# An antibody Fv against a bacterial toxin, side chain by side chain

A lysine projected from a helix of the target, a bacterial toxin, and met acidic side chains on the antibody's heavy chain. The site around it also offered a neighboring arginine, hydrophobic and aromatic strand residues, and prolines in loops. Nothing here was measured at the bench: both the structures and the outcomes were computed predictions.

Target sequence: MKYEWDSEKNEWLKEERGISFEKILFHLARGDVWKLTDHPDQENYPGQRIYFVVVEDYIYLVPHVVEKDDIFLKTIIPSRKATQAYKKEQEG

Starting Fv: VH: QVQLVQSGAEVKKPGSSVKVSCKASGGTLNLYNDHWVRQAPGQGLEWMGEISLMLGSIDYNQRFKGRVTITADESTSTAYMELSSLRSEDTAVYYCARENLLSYIEGPTIWGQGTLVTVSS VL: DIVMTQTPLSLSVTPGQPASISCRSSQSLLDQAGRIFLHWYLQKPGQSPQLLIYEVSNRFSGVPDRFSGSGSGTDFTLKISRVEAEDVGVYYCMQVDHTTSTFGQGTKLEIK

Backbone model:
Amino acid sequence: MKYEWDSEKNEWLKEERGISFEKILFHLARGDVWKLTDHPDQENYPGQRIYFVVVEDYIYLVPHVVEKDDIFLKTIIPSRKATQAYKKEQEG
Amino acid sequence: QVQLVQSGAEVKKPGSSVKVSCKASGGTLNLYNDHWVRQAPGQGLEWMGEISLMLGSIDYNQRFKGRVTITADESTSTAYMELSSLRSEDTAVYYCARENLLSYIEGPTIWGQGTLVTVSS
Amino acid sequence: DIVMTQTPLSLSVTPGQPASISCRSSQSLLDQAGRIFLHWYLQKPGQSPQLLIYEVSNRFSGVPDRFSGSGSGTDFTLKISRVEAEDVGVYYCMQVDHTTSTFGQGTKLEIK
């Protein structure tokens, strides 16, 4: 399985959000995934899924598409609310 | 172009309950966390609670002490807020507001038109 | 719960003049990732609230550049460089938390 992304988007993410697809890939390879779900709007985003990736106890939402053996990572969205839901689940 | 359409105004007696609906028109629900906010006449905005179906969480403002129940029906793209044991001070306009979970913006960005609930004897 | 305190609660401004609204939180809004979930909303007369500024200083889509936000920690400011007639209404700061969100009391802006 091969991971790909837009390099210009990756540079933007590093600059604006302090996170990179390389860092996401490192944690994906470790199995640091809290949830994997279909995109809730399959009408407008058919075949898109979302990783909930754990990075240093923080949750990043990573929308992606799968085509054959390739996974194209679309973006990285830090989520404080997902992080708190994750931490609450770990406590209980 | 998602718009939130709320149910119509209601007049209630003290001690009863009211259930306000909020439906997305022109789009799909499933990306959103739903907030409920009320505004008593001449007063400011008061946050009541939030539901996130995707995260499996519901959070309430403790000031309502369990009188508020927030639910959502994914199949109809409709959120609900029920307020029980109504008092005259619950007379207010009730708003639903939506936050896109997949947005970088964490907080409501789209608001319904409001629903007036009047509690009187 | 985090208490949000706005000052002033009311102000009257001559068209074309600047306006400034302060919002103070009872505790720091800075999260561990360095983000601050402090937003500003405008409720025009007879309308639902609308988002103006998110995360302290970012203008929402369609918001004129005469609106700006600043601040850090517990002290935040919304500024309007030149007030126009359509800017009348009540301005609210809001902090967004994972369990409890809160609004300031509101600041009513009127035209002199």

Binder residues carry the prefix H: or L: for the heavy or light chain, and target residues have no prefix. Numbering is sequential along each chain and follows no antibody scheme. Each step made one mutation in the incumbent, the best design up to that point, and was judged against it.

## The heavy chain and the target's loops

Step 1 was H:E106->L, in CDR-H3. The glutamate lay against S79 and R80 and hydrogen-bonded to the R80 backbone. Our calculations indicated that the mutation disfavored complex formation, and the starting design remained the incumbent. Leucine only grazed R80. Its side chain cannot accept a hydrogen bond, so the loss of that polar anchor was the likely cost.

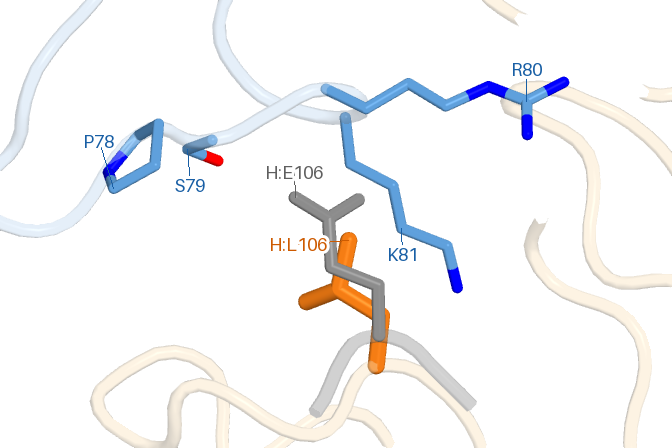
H:E106->L near P78, S79, R80 and K81, with the old side chain in gray, the new one in orange and target residues in blue. Each close-up shows one of several predicted models, with close polar atoms joined by dashes; the text counts only contacts that most of the models share.

Step 2, H:T28->I, changed a CDR-H1 threonine that rested on D41. Carrying it, the Fv was predicted to bind much like the incumbent, and threonine stayed. Isoleucine reached P40 as well as D41, but the added contact with this loop may have buried too little surface to matter.

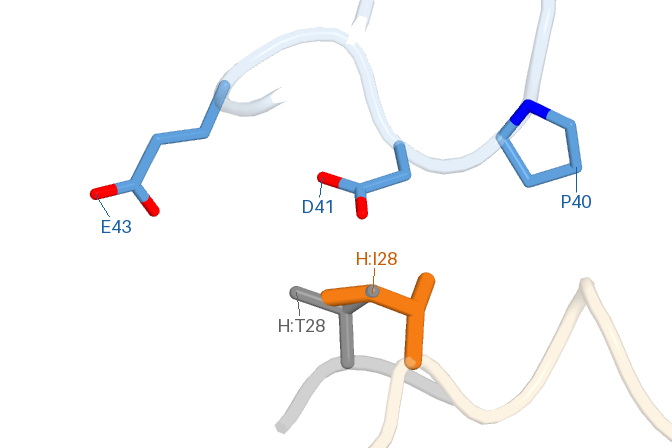
H:T28->I beside target residues P40, D41 and E43.

Step 3, H:Y104->F, removed the hydroxyl from a CDR-H3 tyrosine that leaned on R17 and P78. Introducing it was expected to leave binding intact, and it was not adopted. Phenylalanine kept the same partners, which suggested that the ring made these contacts with little help from the hydroxyl.

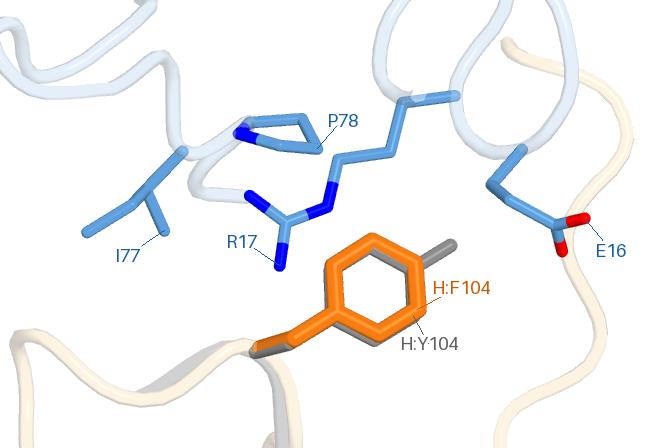
H:Y104->F among target residues E16, R17, I77 and P78.

## The CDR1 loops at Y58 and P40

Step 4 was L:A33->I, in CDR-L1, where the alanine hardly reached Y58. The variant's predicted engagement with the target intensified, and it became the incumbent. Isoleucine packed against both Y58 and P78. Elsewhere, H:E106 gained a hydrogen bond to the K81 backbone, and L:Q32 gained one to the E56 backbone. Tyrosine and proline rings both offer nonpolar surface, and the larger side chain probably filled space beside them that a methyl group had left empty.

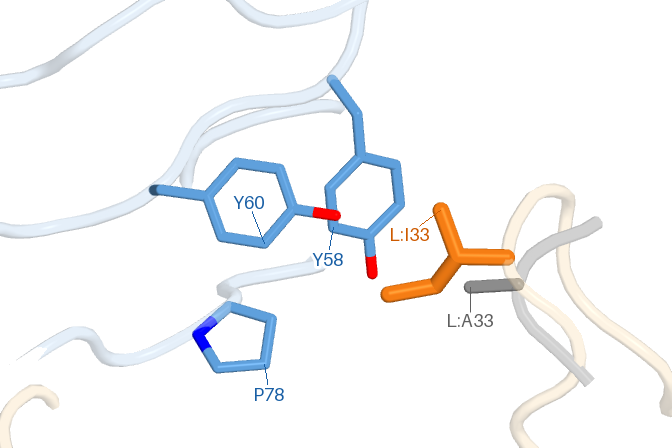
L:A33->I with target residues Y58, Y60 and P78.

Step 5, H:N30->L, replaced a CDR-H1 asparagine that only brushed P40 in this incumbent. With leucine introduced, the computed affinity held steady, so asparagine remained. Leucine's contact with P40 was just as faint. Hydrophobic character presumably earned nothing without a surface close enough to cover.

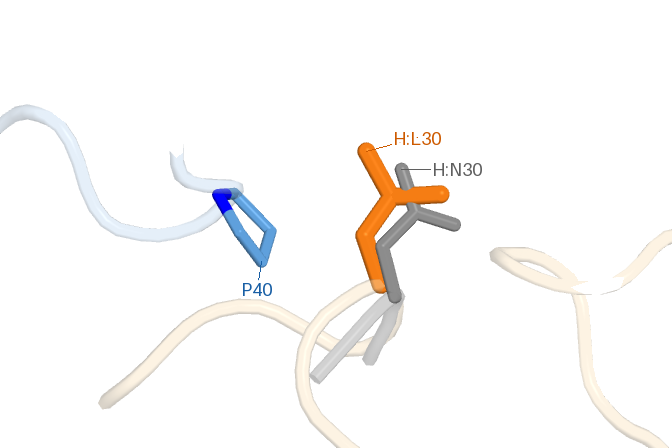
H:N30->L next to target residue P40.

Step 6, L:I33->W, exchanged the isoleucine lying against Y58 and P78 for tryptophan. The calculations indicated that this made complex formation less favorable, and isoleucine was retained. Tryptophan kept Y58 but lost P78. The nearby hydrogen bonds from L:D31 to Y58 and from L:Q32 to the E56 backbone disappeared, as did the packing of H:T28 on P40. New hydrogen bonds, from the H:M54 backbone to K35 and from L:H98 to Q84, evidently did not compensate. The variants at L:33 pointed to a limited space, with alanine too small and the rigid indole too bulky.

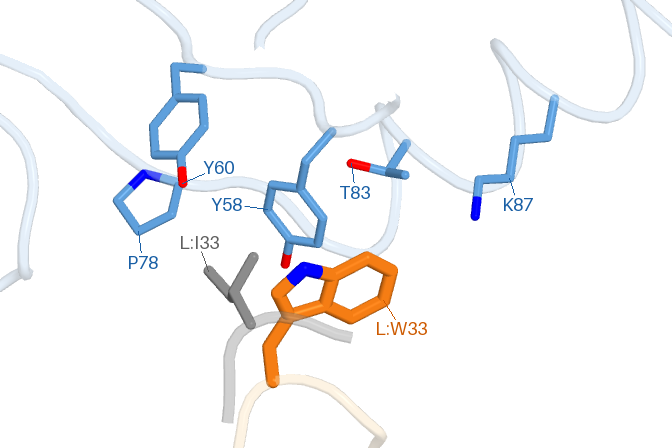
L:I33->W with target residues Y58, Y60, P78, T83 and K87.

## Along the helix bearing R80 and K81

Step 7 was L:V96->I, in CDR-L3, where the valine's backbone hydrogen-bonded to R80. With isoleucine there, the modelled Fv was probably no different a binder, and the incumbent stood. Packing on R80 replaced the hydrogen bond, while K81 switched its salt bridge from H:E99 to H:D59. These exchanges may have roughly cancelled.

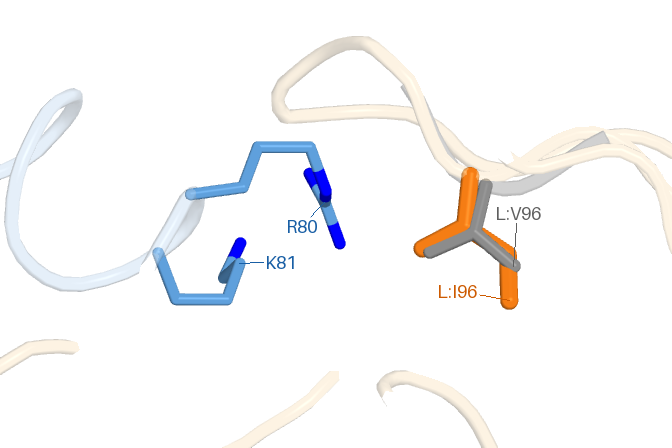
L:V96->I beside target residues R80 and K81.

Step 8, L:H98->D, altered a CDR-L3 histidine that lay against Q84 and hydrogen-bonded to it through the binder's backbone. Introducing aspartate was predicted to leave binding as it was, so histidine stayed. Aspartate still touched Q84, though without the hydrogen bond. Neither that bond nor the imidazole ring seemed to contribute much.

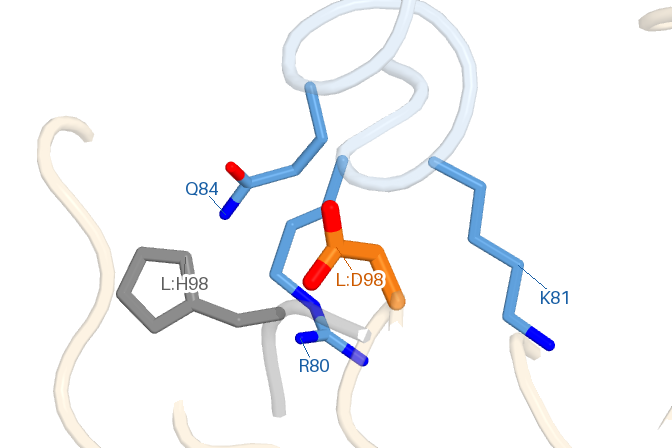
L:H98->D near target residues R80, K81 and Q84.

Step 9 was H:L55->Q, in CDR-H2, where leucine sat against K81 and A82. The variant's modelled engagement with the target faded, and leucine kept its place. Glutamine held on to A82 but no longer packed on K81, although H:M54 picked up contact with P40. A lysine has a long hydrocarbon stem beneath its charge. That stem and the alanine methyl likely formed a nonpolar patch better suited to leucine than to an amide.

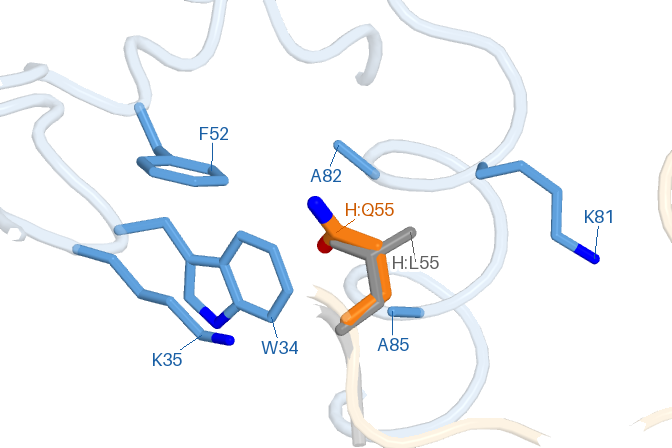
H:L55->Q among target residues W34, K35, F52, K81, A82 and A85.

Step 10, H:N33->D, put a negative charge on a CDR-H1 residue that had been in only marginal contact with K81. With aspartate introduced, the predicted affinity was about the same, and the mutation was set aside. Aspartate packed on K81 and formed a salt bridge with it. The lysine already had acidic partners, however, so another may have barely repaid the cost of stripping water from a carboxylate.

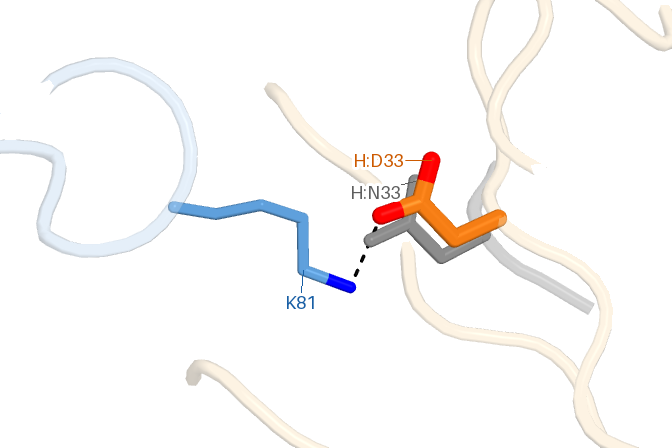
H:N33->D beside target residue K81.

Step 11, L:T99->S, trimmed a methyl group from a CDR-L3 threonine that skimmed Q84. Our calculations indicated that this was neutral toward complex formation, and threonine was kept. Serine had no lasting contact with the target, while H:N30 settled against P40. There was probably little interaction at L:99 to lose.

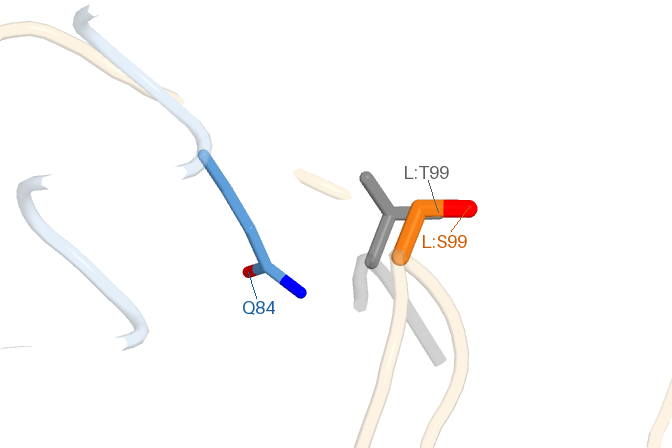
L:T99->S near target residue Q84.

Step 12, H:E99->Q, neutralized a CDR-H3 glutamate that formed a salt bridge with K81. Carrying glutamine, the Fv was expected to bind about as well as the incumbent, which stayed in place. Glutamine made no persistent target contact, but H:D59 took up a salt bridge with K81, and H:M54 shifted from F52 to P40. The acids around the lysine appeared able to cover for one another.

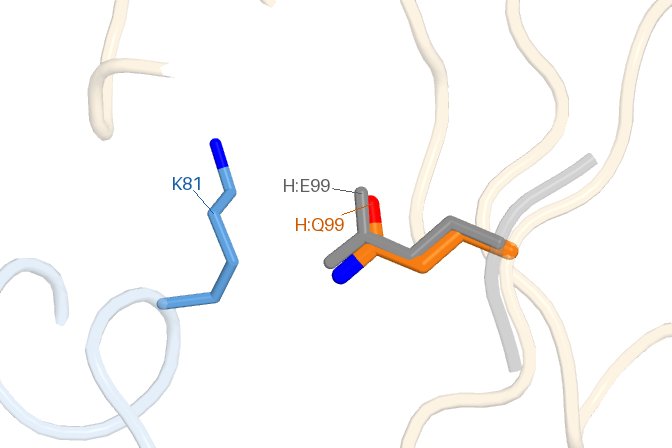
H:E99->Q with target residue K81.

## Strand residues and the R80 side of the helix

Step 13 was L:D31->Y, at a CDR-L1 aspartate that hydrogen-bonded to Y58. Introducing tyrosine left predicted binding essentially unchanged, and aspartate remained. The ring packed on Y58 and R80. Meanwhile H:E99 moved its salt bridge from K81 to R80, H:D59 paired with K81, H:M54 traded F52 for P40, and H:E106 lost its hydrogen bond to the K81 backbone. The new packing plausibly just offset the lost hydrogen bonds.

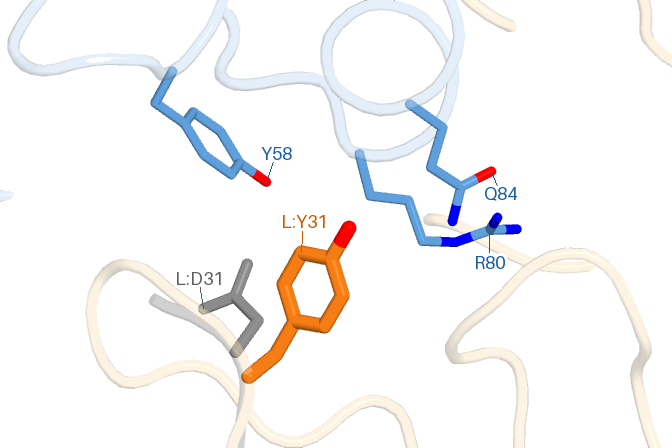
L:D31->Y among target residues Y58, R80 and Q84.

Step 14, H:L101->F, changed a CDR-H3 leucine that made only glancing contact with L61 and K81. The variant's computed engagement with the target strengthened, and it became the incumbent. Phenylalanine packed against F52 and L61, and H:L55 gained contact with A85. The longer, flat side chain probably reached a hydrophobic strand surface that leucine had left poorly covered.

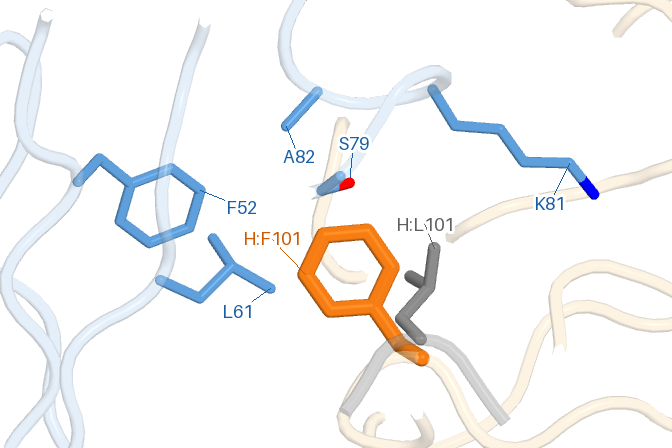
H:L101->F with target residues F52, L61, S79, K81 and A82.

Step 15, L:D97->F, replaced a CDR-L3 aspartate that scarcely met R80 and K81. With phenylalanine introduced, the predicted affinity rose, and the mutation was carried forward. The new residue packed on R80, and its backbone hydrogen-bonded to R80 and Q84. H:L102 gained packing on L61 and L:D31 on Y58, while L:V96 lost its backbone hydrogen bond to R80 and L:H98 lost contact with Q84. Despite its basic neighbors, the aspartate had formed no steady salt bridge. An aromatic ring can lie along an arginine side chain, and here it may also have positioned the loop's backbone for hydrogen bonding.

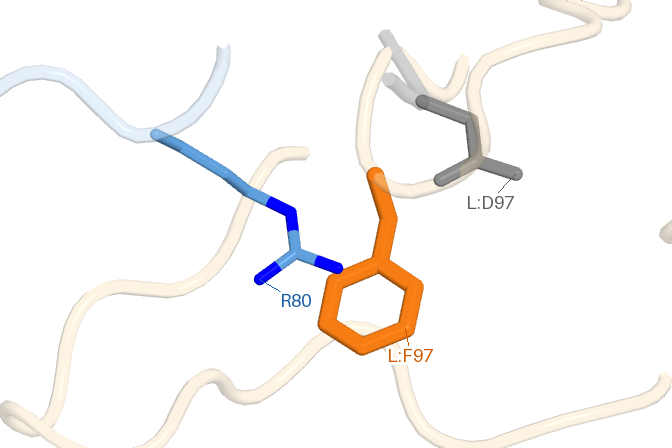
L:D97->F beside target residue R80.

## The interface as a whole

The best design overall carried L:A33->I/H:L101->F/L:D97->F. It ranked far above the starting Fv in the predictions, and its interface was modelled with confidence.

Its sequence: VH: QVQLVQSGAEVKKPGSSVKVSCKASGGTLNLYNDHWVRQAPGQGLEWMGEISLMLGSIDYNQRFKGRVTITADESTSTAYMELSSLRSEDTAVYYCARENFLSYIEGPTIWGQGTLVTVSS VL: DIVMTQTPLSLSVTPGQPASISCRSSQSLLDQIGRIFLHWYLQKPGQSPQLLIYEVSNRFSGVPDRFSGSGSGTDFTLKISRVEAEDVGVYYCMQVFHTTSTFGQGTKLEIK

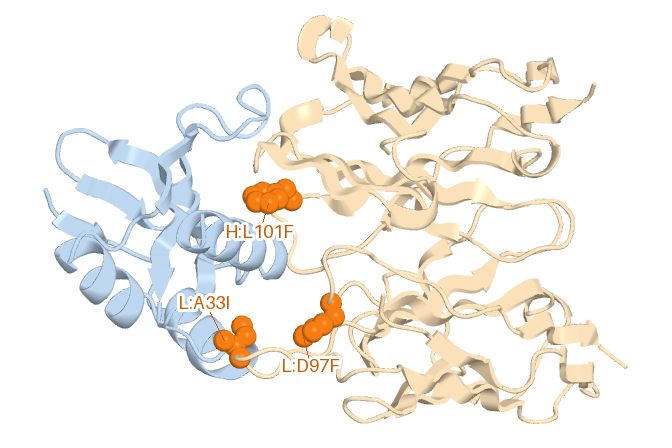
The whole final complex, with the target in pale blue, the binder in pale orange and the side chains that differ from the start as orange spheres.

For this target, the predictions favored well-fitted hydrophobic side chains at certain loosely contacting positions: isoleucine at L:33 against Y58 and P78, phenylalanine at H:101 against F52 and L61, and phenylalanine at L:97 against R80. They also favored keeping leucine at H:55 against K81 and A82, and glutamate at H:106 to accept hydrogen bonds from the backbone at the start of the helix. H:E50 and H:E99 paired with the charge of K81, and H:L102 covered H39, I50 and L61, although H:E50 and H:L102 were never varied.

The substitutions to avoid, by the same predictions, were a nonpolar residue such as leucine at H:106, a polar one such as glutamine at H:55, and one as bulky as tryptophan at L:33. Another acid beside K81 or more hydrophobic surface near P40 brought no predicted benefit.